Mutating a nanobody against an HxlR family regulator

The chemical problem at this site is how to cover a helical surface that mixes oily and polar side chains. Its leucines, phenylalanines and alanines offer nonpolar area to bury, but among them lie asparagine, serine and glutamate, which are costly to strip of water unless they receive a partner in return. The target is an HxlR family transcriptional regulator from Terriglobus roseus, possibly just one domain of it, and the binder is a nanobody of 125 residues. Every structure and outcome here comes from computation, and none has been checked by experiment.

Target sequence: MPVDRKRFSSCPIERTLAVLSGRWKAVVVLNLFSGSKRYSDLLRHATGVTERVLTQVLRELEEDGVVQKTDGFWRLTELGFNLIAAMNGLLAWGVQHANALPER

Starting nanobody: QVQLVESGGGLVQTGGSLRLSCAASGRSLGDFTVGWFRQAPGKEREFVSSILAIGDRTFYANSVKGRFTISRDNAKNTVYLQMNSLKAEDTAVYYCAAIDPKNPFFQVPEIYDYWGQGTQVTVSS

Residues are numbered sequentially along each chain, without an antibody numbering scheme. In the starting model, the nanobody's CDR2 loop lies against the target's Phe33, Ser34, Glu78, Phe81 and Ala85, while CDR3 extends from Leu30, Phe33 and Ser34 across Ala85 and Asn88 to Leu91 and Ala92. All mutations are in the nanobody. Each variant is made from, and compared with, the parent, meaning the best design up to that point.

1. R57N+N103E ranks worse than the parent and is set aside. In CDR2, Arg57 forms a salt bridge with the target's Glu78 and rests against Phe81, whereas the shorter, neutral Asn57 loses the bridge and only grazes the ring. Position 103 in CDR3 brushes the target's Phe33 as either Asn or Glu. The lost charge pair is the likelier cause, although the two mutations cannot be separated here.

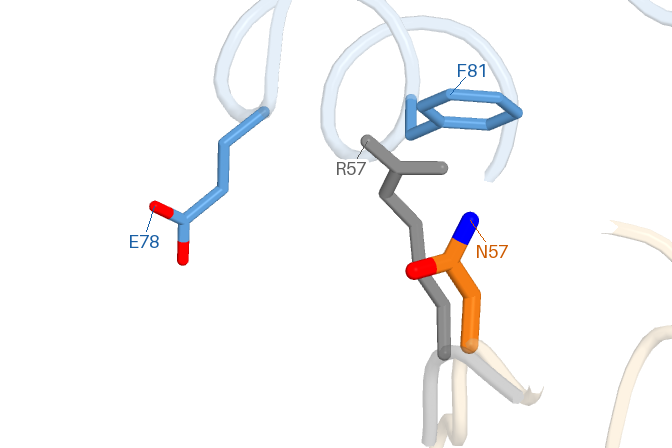
R57N beside the target's Glu78 and Phe81, with the old side chain in gray, the new one in orange and target residues in blue. In every panel, a dashed line is a polar contact in that particular model; only those that persist from model to model count as bonds in the text.

2. S28T is predicted to be neutral, and the parent stays. This CDR1 position makes no lasting contact with the target as either Ser or Thr. An extra methyl group away from the interface presumably has little to gain or disturb.

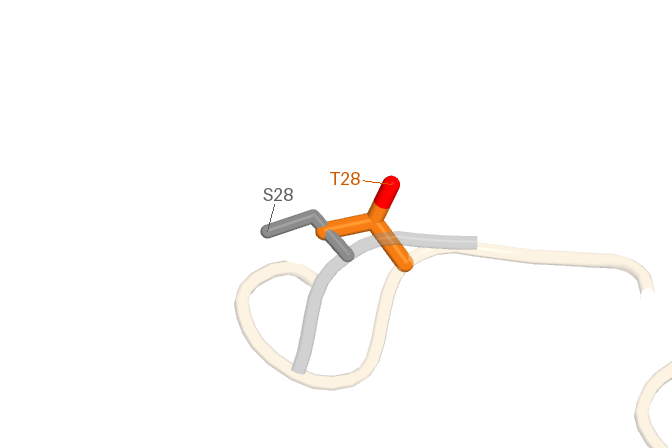
S28T, with no target residue near enough to be drawn.

3. P104K+F105Y is a much poorer predicted binder and is dropped. In the parent's CDR3, Pro104 sits against the target's Leu30 and Phe33 and hydrogen-bonds through its backbone to Asn88, while Phe105 contacts Leu30, Asn88 and Leu91. The variant cannot be placed reliably on the target, so it has no new contacts to interpret. Bringing a charge and a hydroxyl into a largely nonpolar patch could be costly, as could losing proline's rigidity.

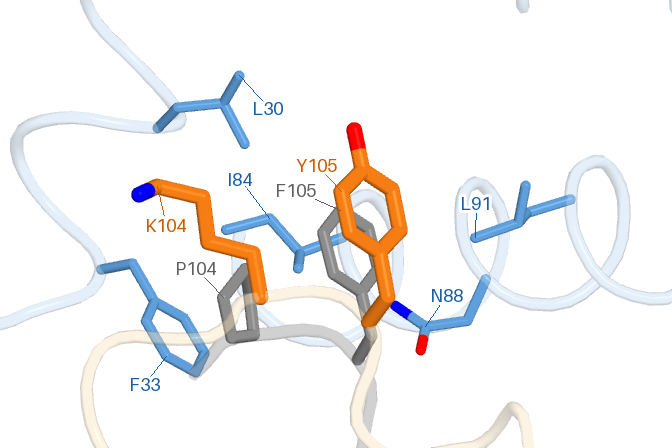
P104K+F105Y with the target's Leu30, Phe33, Ile84, Asn88 and Leu91.

4. With R57P+F105Y, the design ranks far worse, and again the parent is retained. No trustworthy arrangement of the complex emerges. Proline cannot replace the salt bridge from Arg57 to the target's Glu78, and it may also distort CDR2. Tyr105 is common to this variant and the previous one, which casts suspicion on a hydroxyl near the target's Leu30 and Leu91, but each time it comes with another drastic mutation that could account for the result.

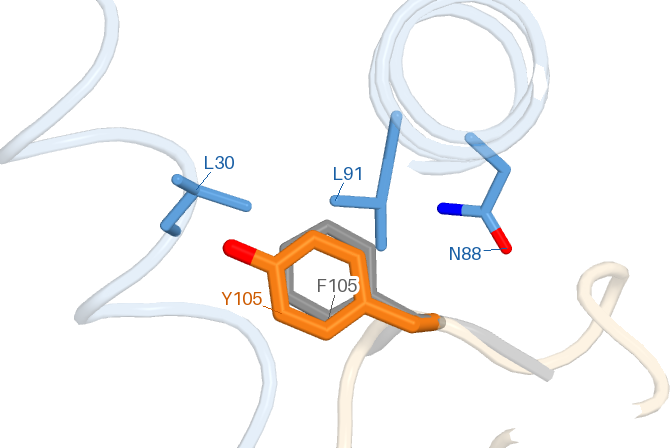
F105Y with the target's Leu30, Asn88 and Leu91.

5. L52I leaves the ranking about where it was and is not adopted. Like Leu52, Ile52 in CDR2 lies against the target's Phe33 and Phe81. The two side chains have the same volume and similar hydrophobicity, and these rings apparently tolerate the shift in branching.

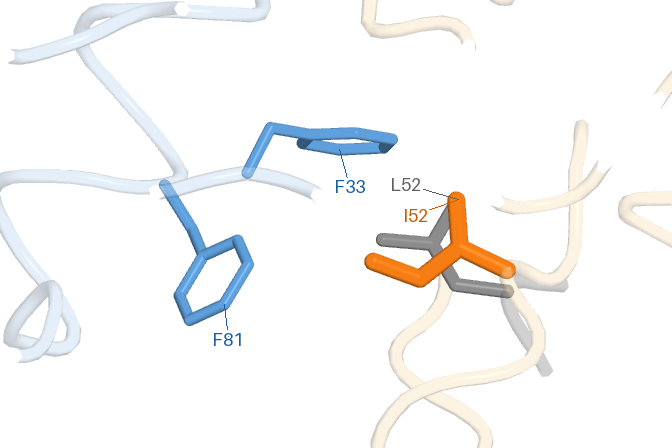
L52I next to the target's Phe33 and Phe81.

6. I111F is a better predicted binder and becomes the parent. Ile111 in CDR3 has no consistent contact with the target, but Phe111 reaches the target's Leu91. The longer, flat side chain probably helps by covering more of this leucine, extending the nonpolar interface from a position that was contributing little directly.

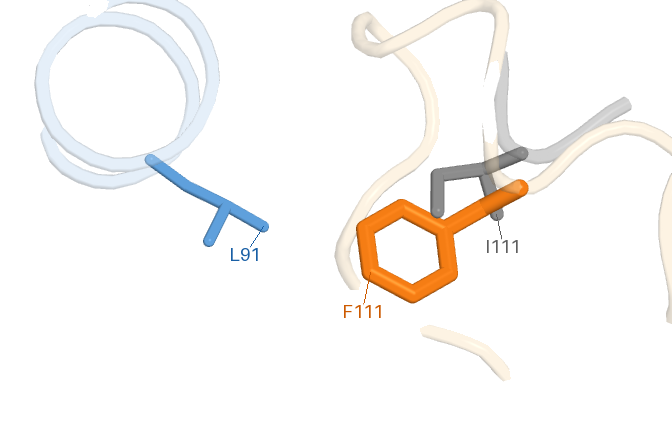
I111F beside the target's Leu91.

7. P104G is predicted to be deleterious, so Pro104 stays. Gly104 preserves the backbone hydrogen bond to the target's Asn88 but gives up proline's contacts with Leu30 and Phe33. The hydrogen bond alone therefore seems insufficient. Glycine both removes nonpolar surface and loosens the backbone, and this mutation cannot tell those effects apart.

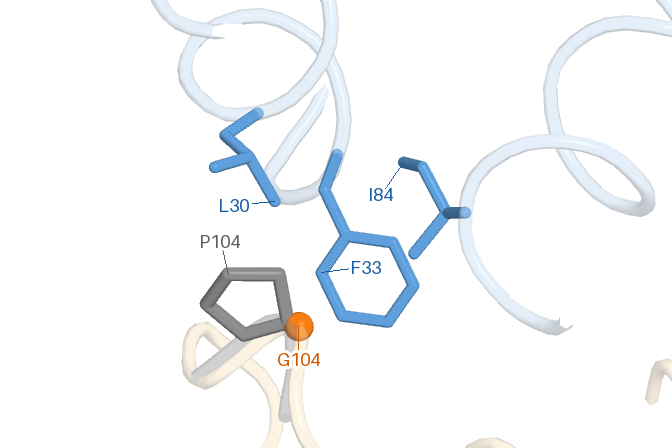
P104G with the target's Leu30, Phe33 and Ile84.

8. F105W ranks better and is carried forward alongside I111F. In the current parent, Phe105 touches the target's Leu30 and Leu91; Trp105 holds on to both and also lies against Met87 and Asn88. The broader indole plausibly fills this space between helical side chains more completely. Since a larger ring fits, size alone is unlikely to explain the Tyr105 variants, leaving the hydroxyl or the accompanying mutations as candidates.

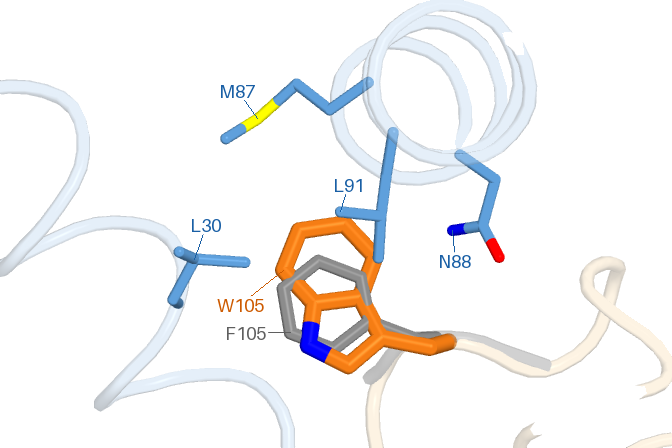
F105W among the target's Leu30, Met87, Asn88 and Leu91.

9. L52F makes the nanobody less likely to bind, by the model, and is discarded. Leu52 contacts both Phe33 and Phe81 of the target, whereas Phe52 keeps only Phe33. Elsewhere, the nanobody's Gln107 gains a hydrogen bond to the backbone of the target's Ala85, without rescuing the result. Taken with L52I, this suggests that a compact aliphatic group fits against both rings more readily than a rigid aromatic one.

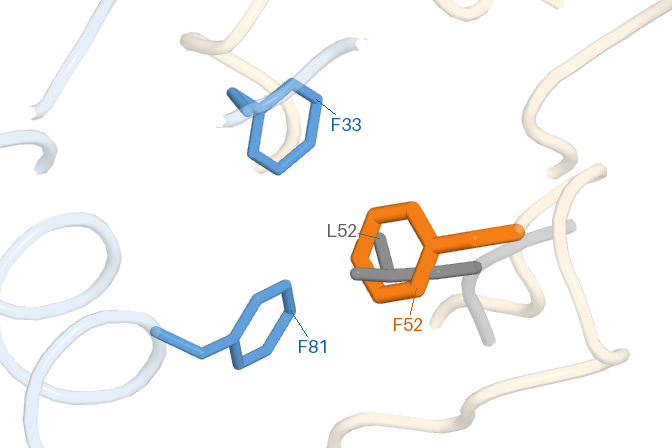
L52F next to the target's Phe33 and Phe81.

10. N103Y+E110V is a poorer predicted binder, and neither mutation is kept. Tyr103, despite its size, skims the target's Phe33 just as Asn103 does. Further along CDR3, Glu110 rests against the target's Val95 in this parent, and the shorter Val110 hardly reaches it. The nanobody's Lys102 also loses contact with the target's Ser34. Either mutation could be responsible, but together they show that added hydrophobicity need not produce added contact.

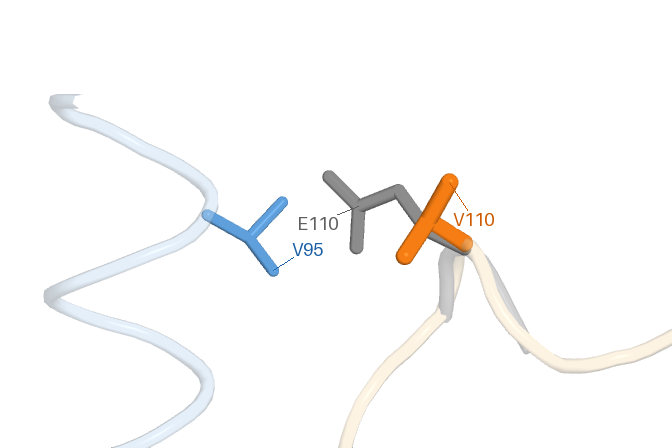
E110V beside the target's Val95.

11. R57E is predicted to be strongly deleterious, and the parent stands. Where Arg57 pairs with the target's Glu78 and leans on Phe81, Glu57 has no stable contact at all. The reversed charge probably turns attraction into repulsion while forfeiting the contact with the ring. This single mutation isolates the importance of position 57, and agrees with the earlier variants carrying Asn or Pro there.

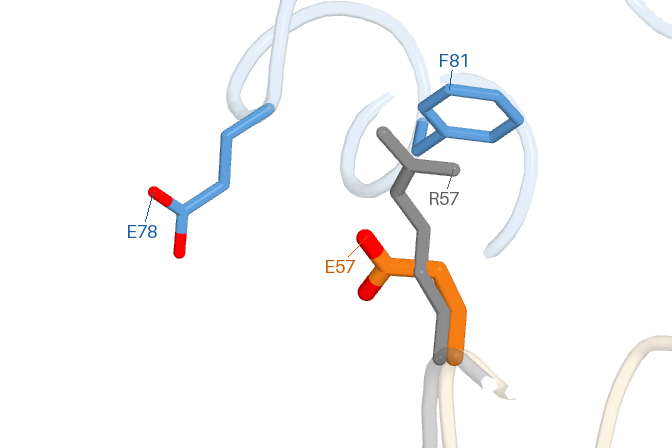
R57E with the target's Glu78 and Phe81.

12. P104I+F106Y ranks far below the parent and is not retained. Ile104 keeps proline's contacts with the target's Leu30 and Phe33. Tyr106, like Phe106, touches the target's Phe33, but it loses Ala85. Both backbone hydrogen bonds to Asn88 survive. The disturbance spreads along CDR3, however: Trp105 parts from the target's Leu30, and Val108 from Asn88. The loop seems to sit differently, whether from the missing proline, the added hydroxyl or both.

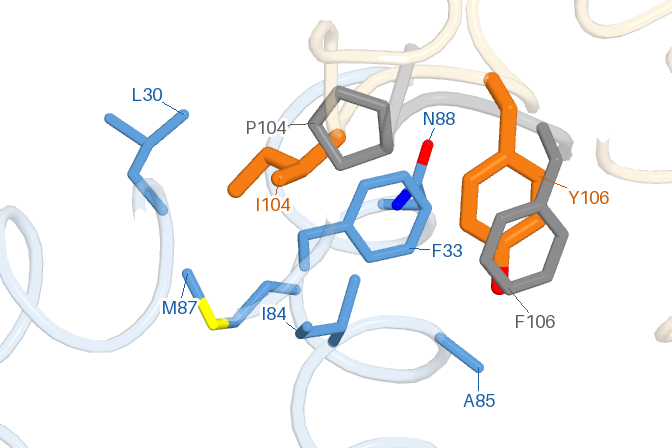
P104I+F106Y with the target's Leu30, Phe33, Ile84, Ala85, Met87 and Asn88.

13. P104G, now in the parent carrying Trp105, again ranks worse and is left behind. As before, the backbone bond to the target's Asn88 remains while the contacts with Leu30 and Phe33 disappear. The nanobody's Ile54 picks up a contact with the target's Ser34, but neither this nor the larger neighbor at 105 appears to make up for proline.

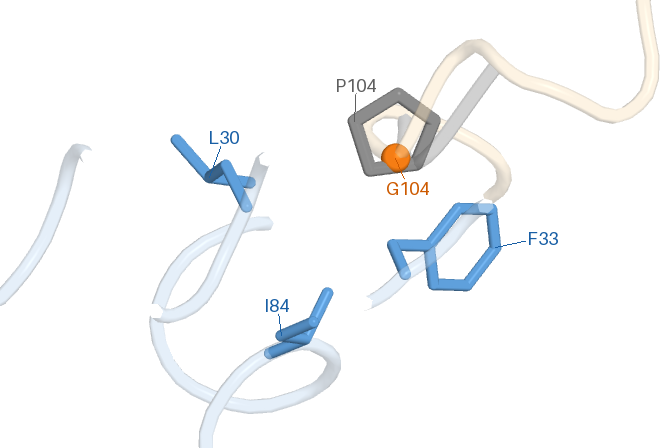
P104G with the target's Leu30, Phe33 and Ile84.

14. K102T+P104M is far less likely to bind, by the model, so the parent is unchanged. Thr102 touches the target's Ser34 as Lys102 does. Met104 retains Leu30, Phe33 and the backbone bond to Asn88, and reaches the target's Ile84, as does the nanobody's Phe106. Yet Trp105 loses Leu30 and Val108 loses Asn88, the same losses seen with P104I+F106Y. The recurrence hints that a bulkier residue at 104 displaces its neighbors, although neither variant tests that alone.

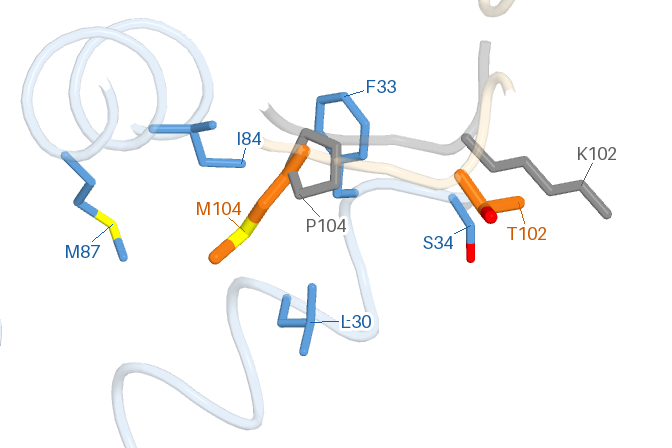
K102T+P104M with the target's Leu30, Phe33, Ser34, Ile84 and Met87.

15. K102R+P104Q is a poorer predicted binder and goes no further. Arg102 maintains the contact with the target's Ser34, and Gln104 maintains those with Leu30 and Phe33, along with the backbone bond to Asn88. The contacts do not explain the decline. Every variant lacking Pro104 has ranked worse, which would fit a role for its ring in holding the loop's shape, but Arg102 may contribute here too.

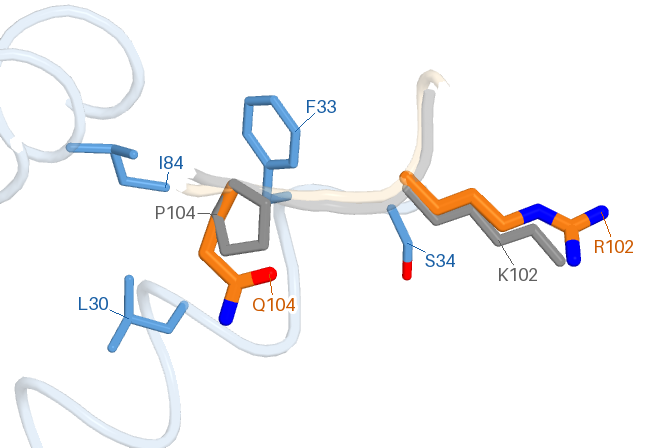
K102R+P104Q with the target's Leu30, Phe33, Ser34 and Ile84.

16. A53G+Q107M is predicted to be beneficial, and both mutations enter the parent. Position 53 in CDR2 makes no persistent target contact as Ala or Gly. In CDR3, Met107 preserves the backbone hydrogen bond and side-chain contact that Gln107 makes with the target's Asn88, and adds Ala85. A flexible nonpolar chain should suit alanine's methyl group better than an amide does. That is the visible change, but Gly53 could act indirectly through the shape of CDR2, so the credit belongs to the pair.

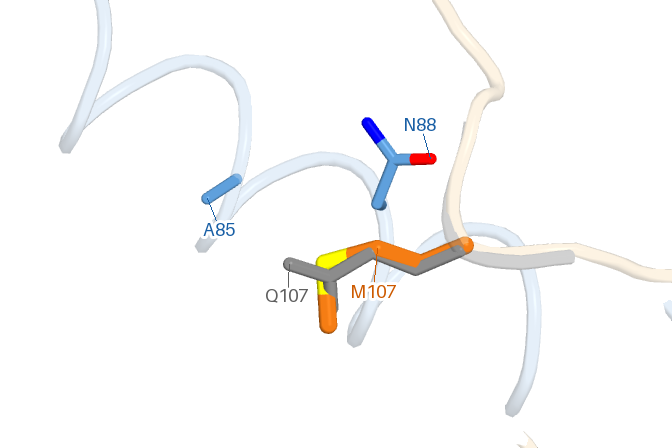
Q107M beside the target's Ala85 and Asn88.

17. I54Q ranks about level with the parent and is not taken up. Both Ile54 and Gln54 in CDR2 rest against the target's Ser34. This small polar residue seems to have little preference between a hydrocarbon and an amide as its neighbor.

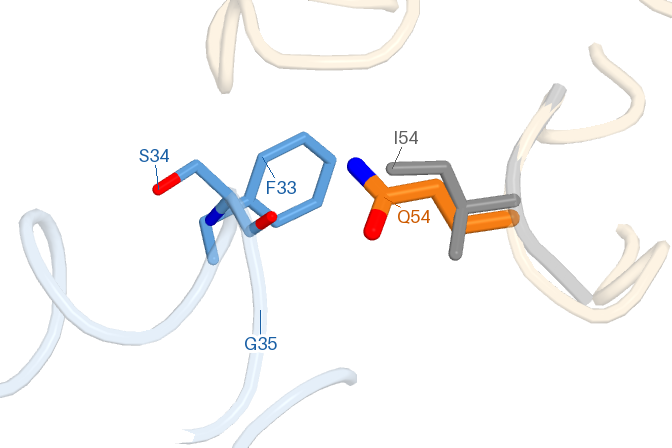
I54Q near the target's Phe33, Ser34 and Gly35.

The best design overall is the parent established in variant 16, carrying A53G+F105W+Q107M+I111F. It ranks far better than the starting nanobody, and its interface is predicted with confidence.

Final nanobody: QVQLVESGGGLVQTGGSLRLSCAASGRSLGDFTVGWFRQAPGKEREFVSSILGIGDRTFYANSVKGRFTISRDNAKNTVYLQMNSLKAEDTAVYYCAAIDPKNPWFMVPEFYDYWGQGTQVTVSS

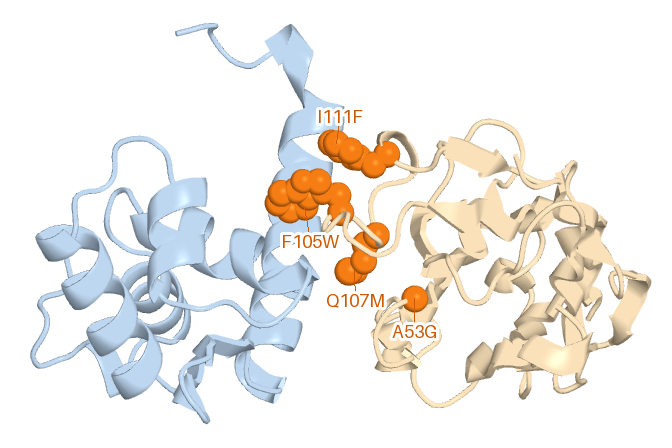
The whole final complex, with the target in pale blue, the nanobody in pale orange and side chains that differ from the start as orange spheres.

For this target, the predictions favor close nonpolar coverage combined with specific polar partners. In CDR3, that means proline at 104 against the target's Leu30 and Phe33, a broad tryptophan at 105 spanning Leu30, Met87, Asn88 and Leu91, and phenylalanine at 111 on Leu91. The favored design also keeps Phe106 against the target's Phe33, Ile84 and Ala85, Val108 against Asn88 and Ala92, and Glu110 against Val95. Met107 appears to suit the target's Ala85, though it is supported only together with Gly53. The target's Asn88 takes hydrogen bonds from the backbone at 104, 106 and 107, so the loop's shape deserves as much care as its side chains.

In CDR2, the predictions favor arginine at 57 opposite the target's Glu78 and a compact aliphatic residue, Leu or Ile, at 52 against Phe33 and Phe81. Phe59, never varied, covers the target's Phe81 and Ala85, while position 54 tolerates Gln as well as Ile. The changes to avoid are replacing Pro104, removing or reversing the charge at 57, and putting phenylalanine at 52. Tyrosine at 105 or 106 also warrants caution, although the evidence against it comes only from paired mutations.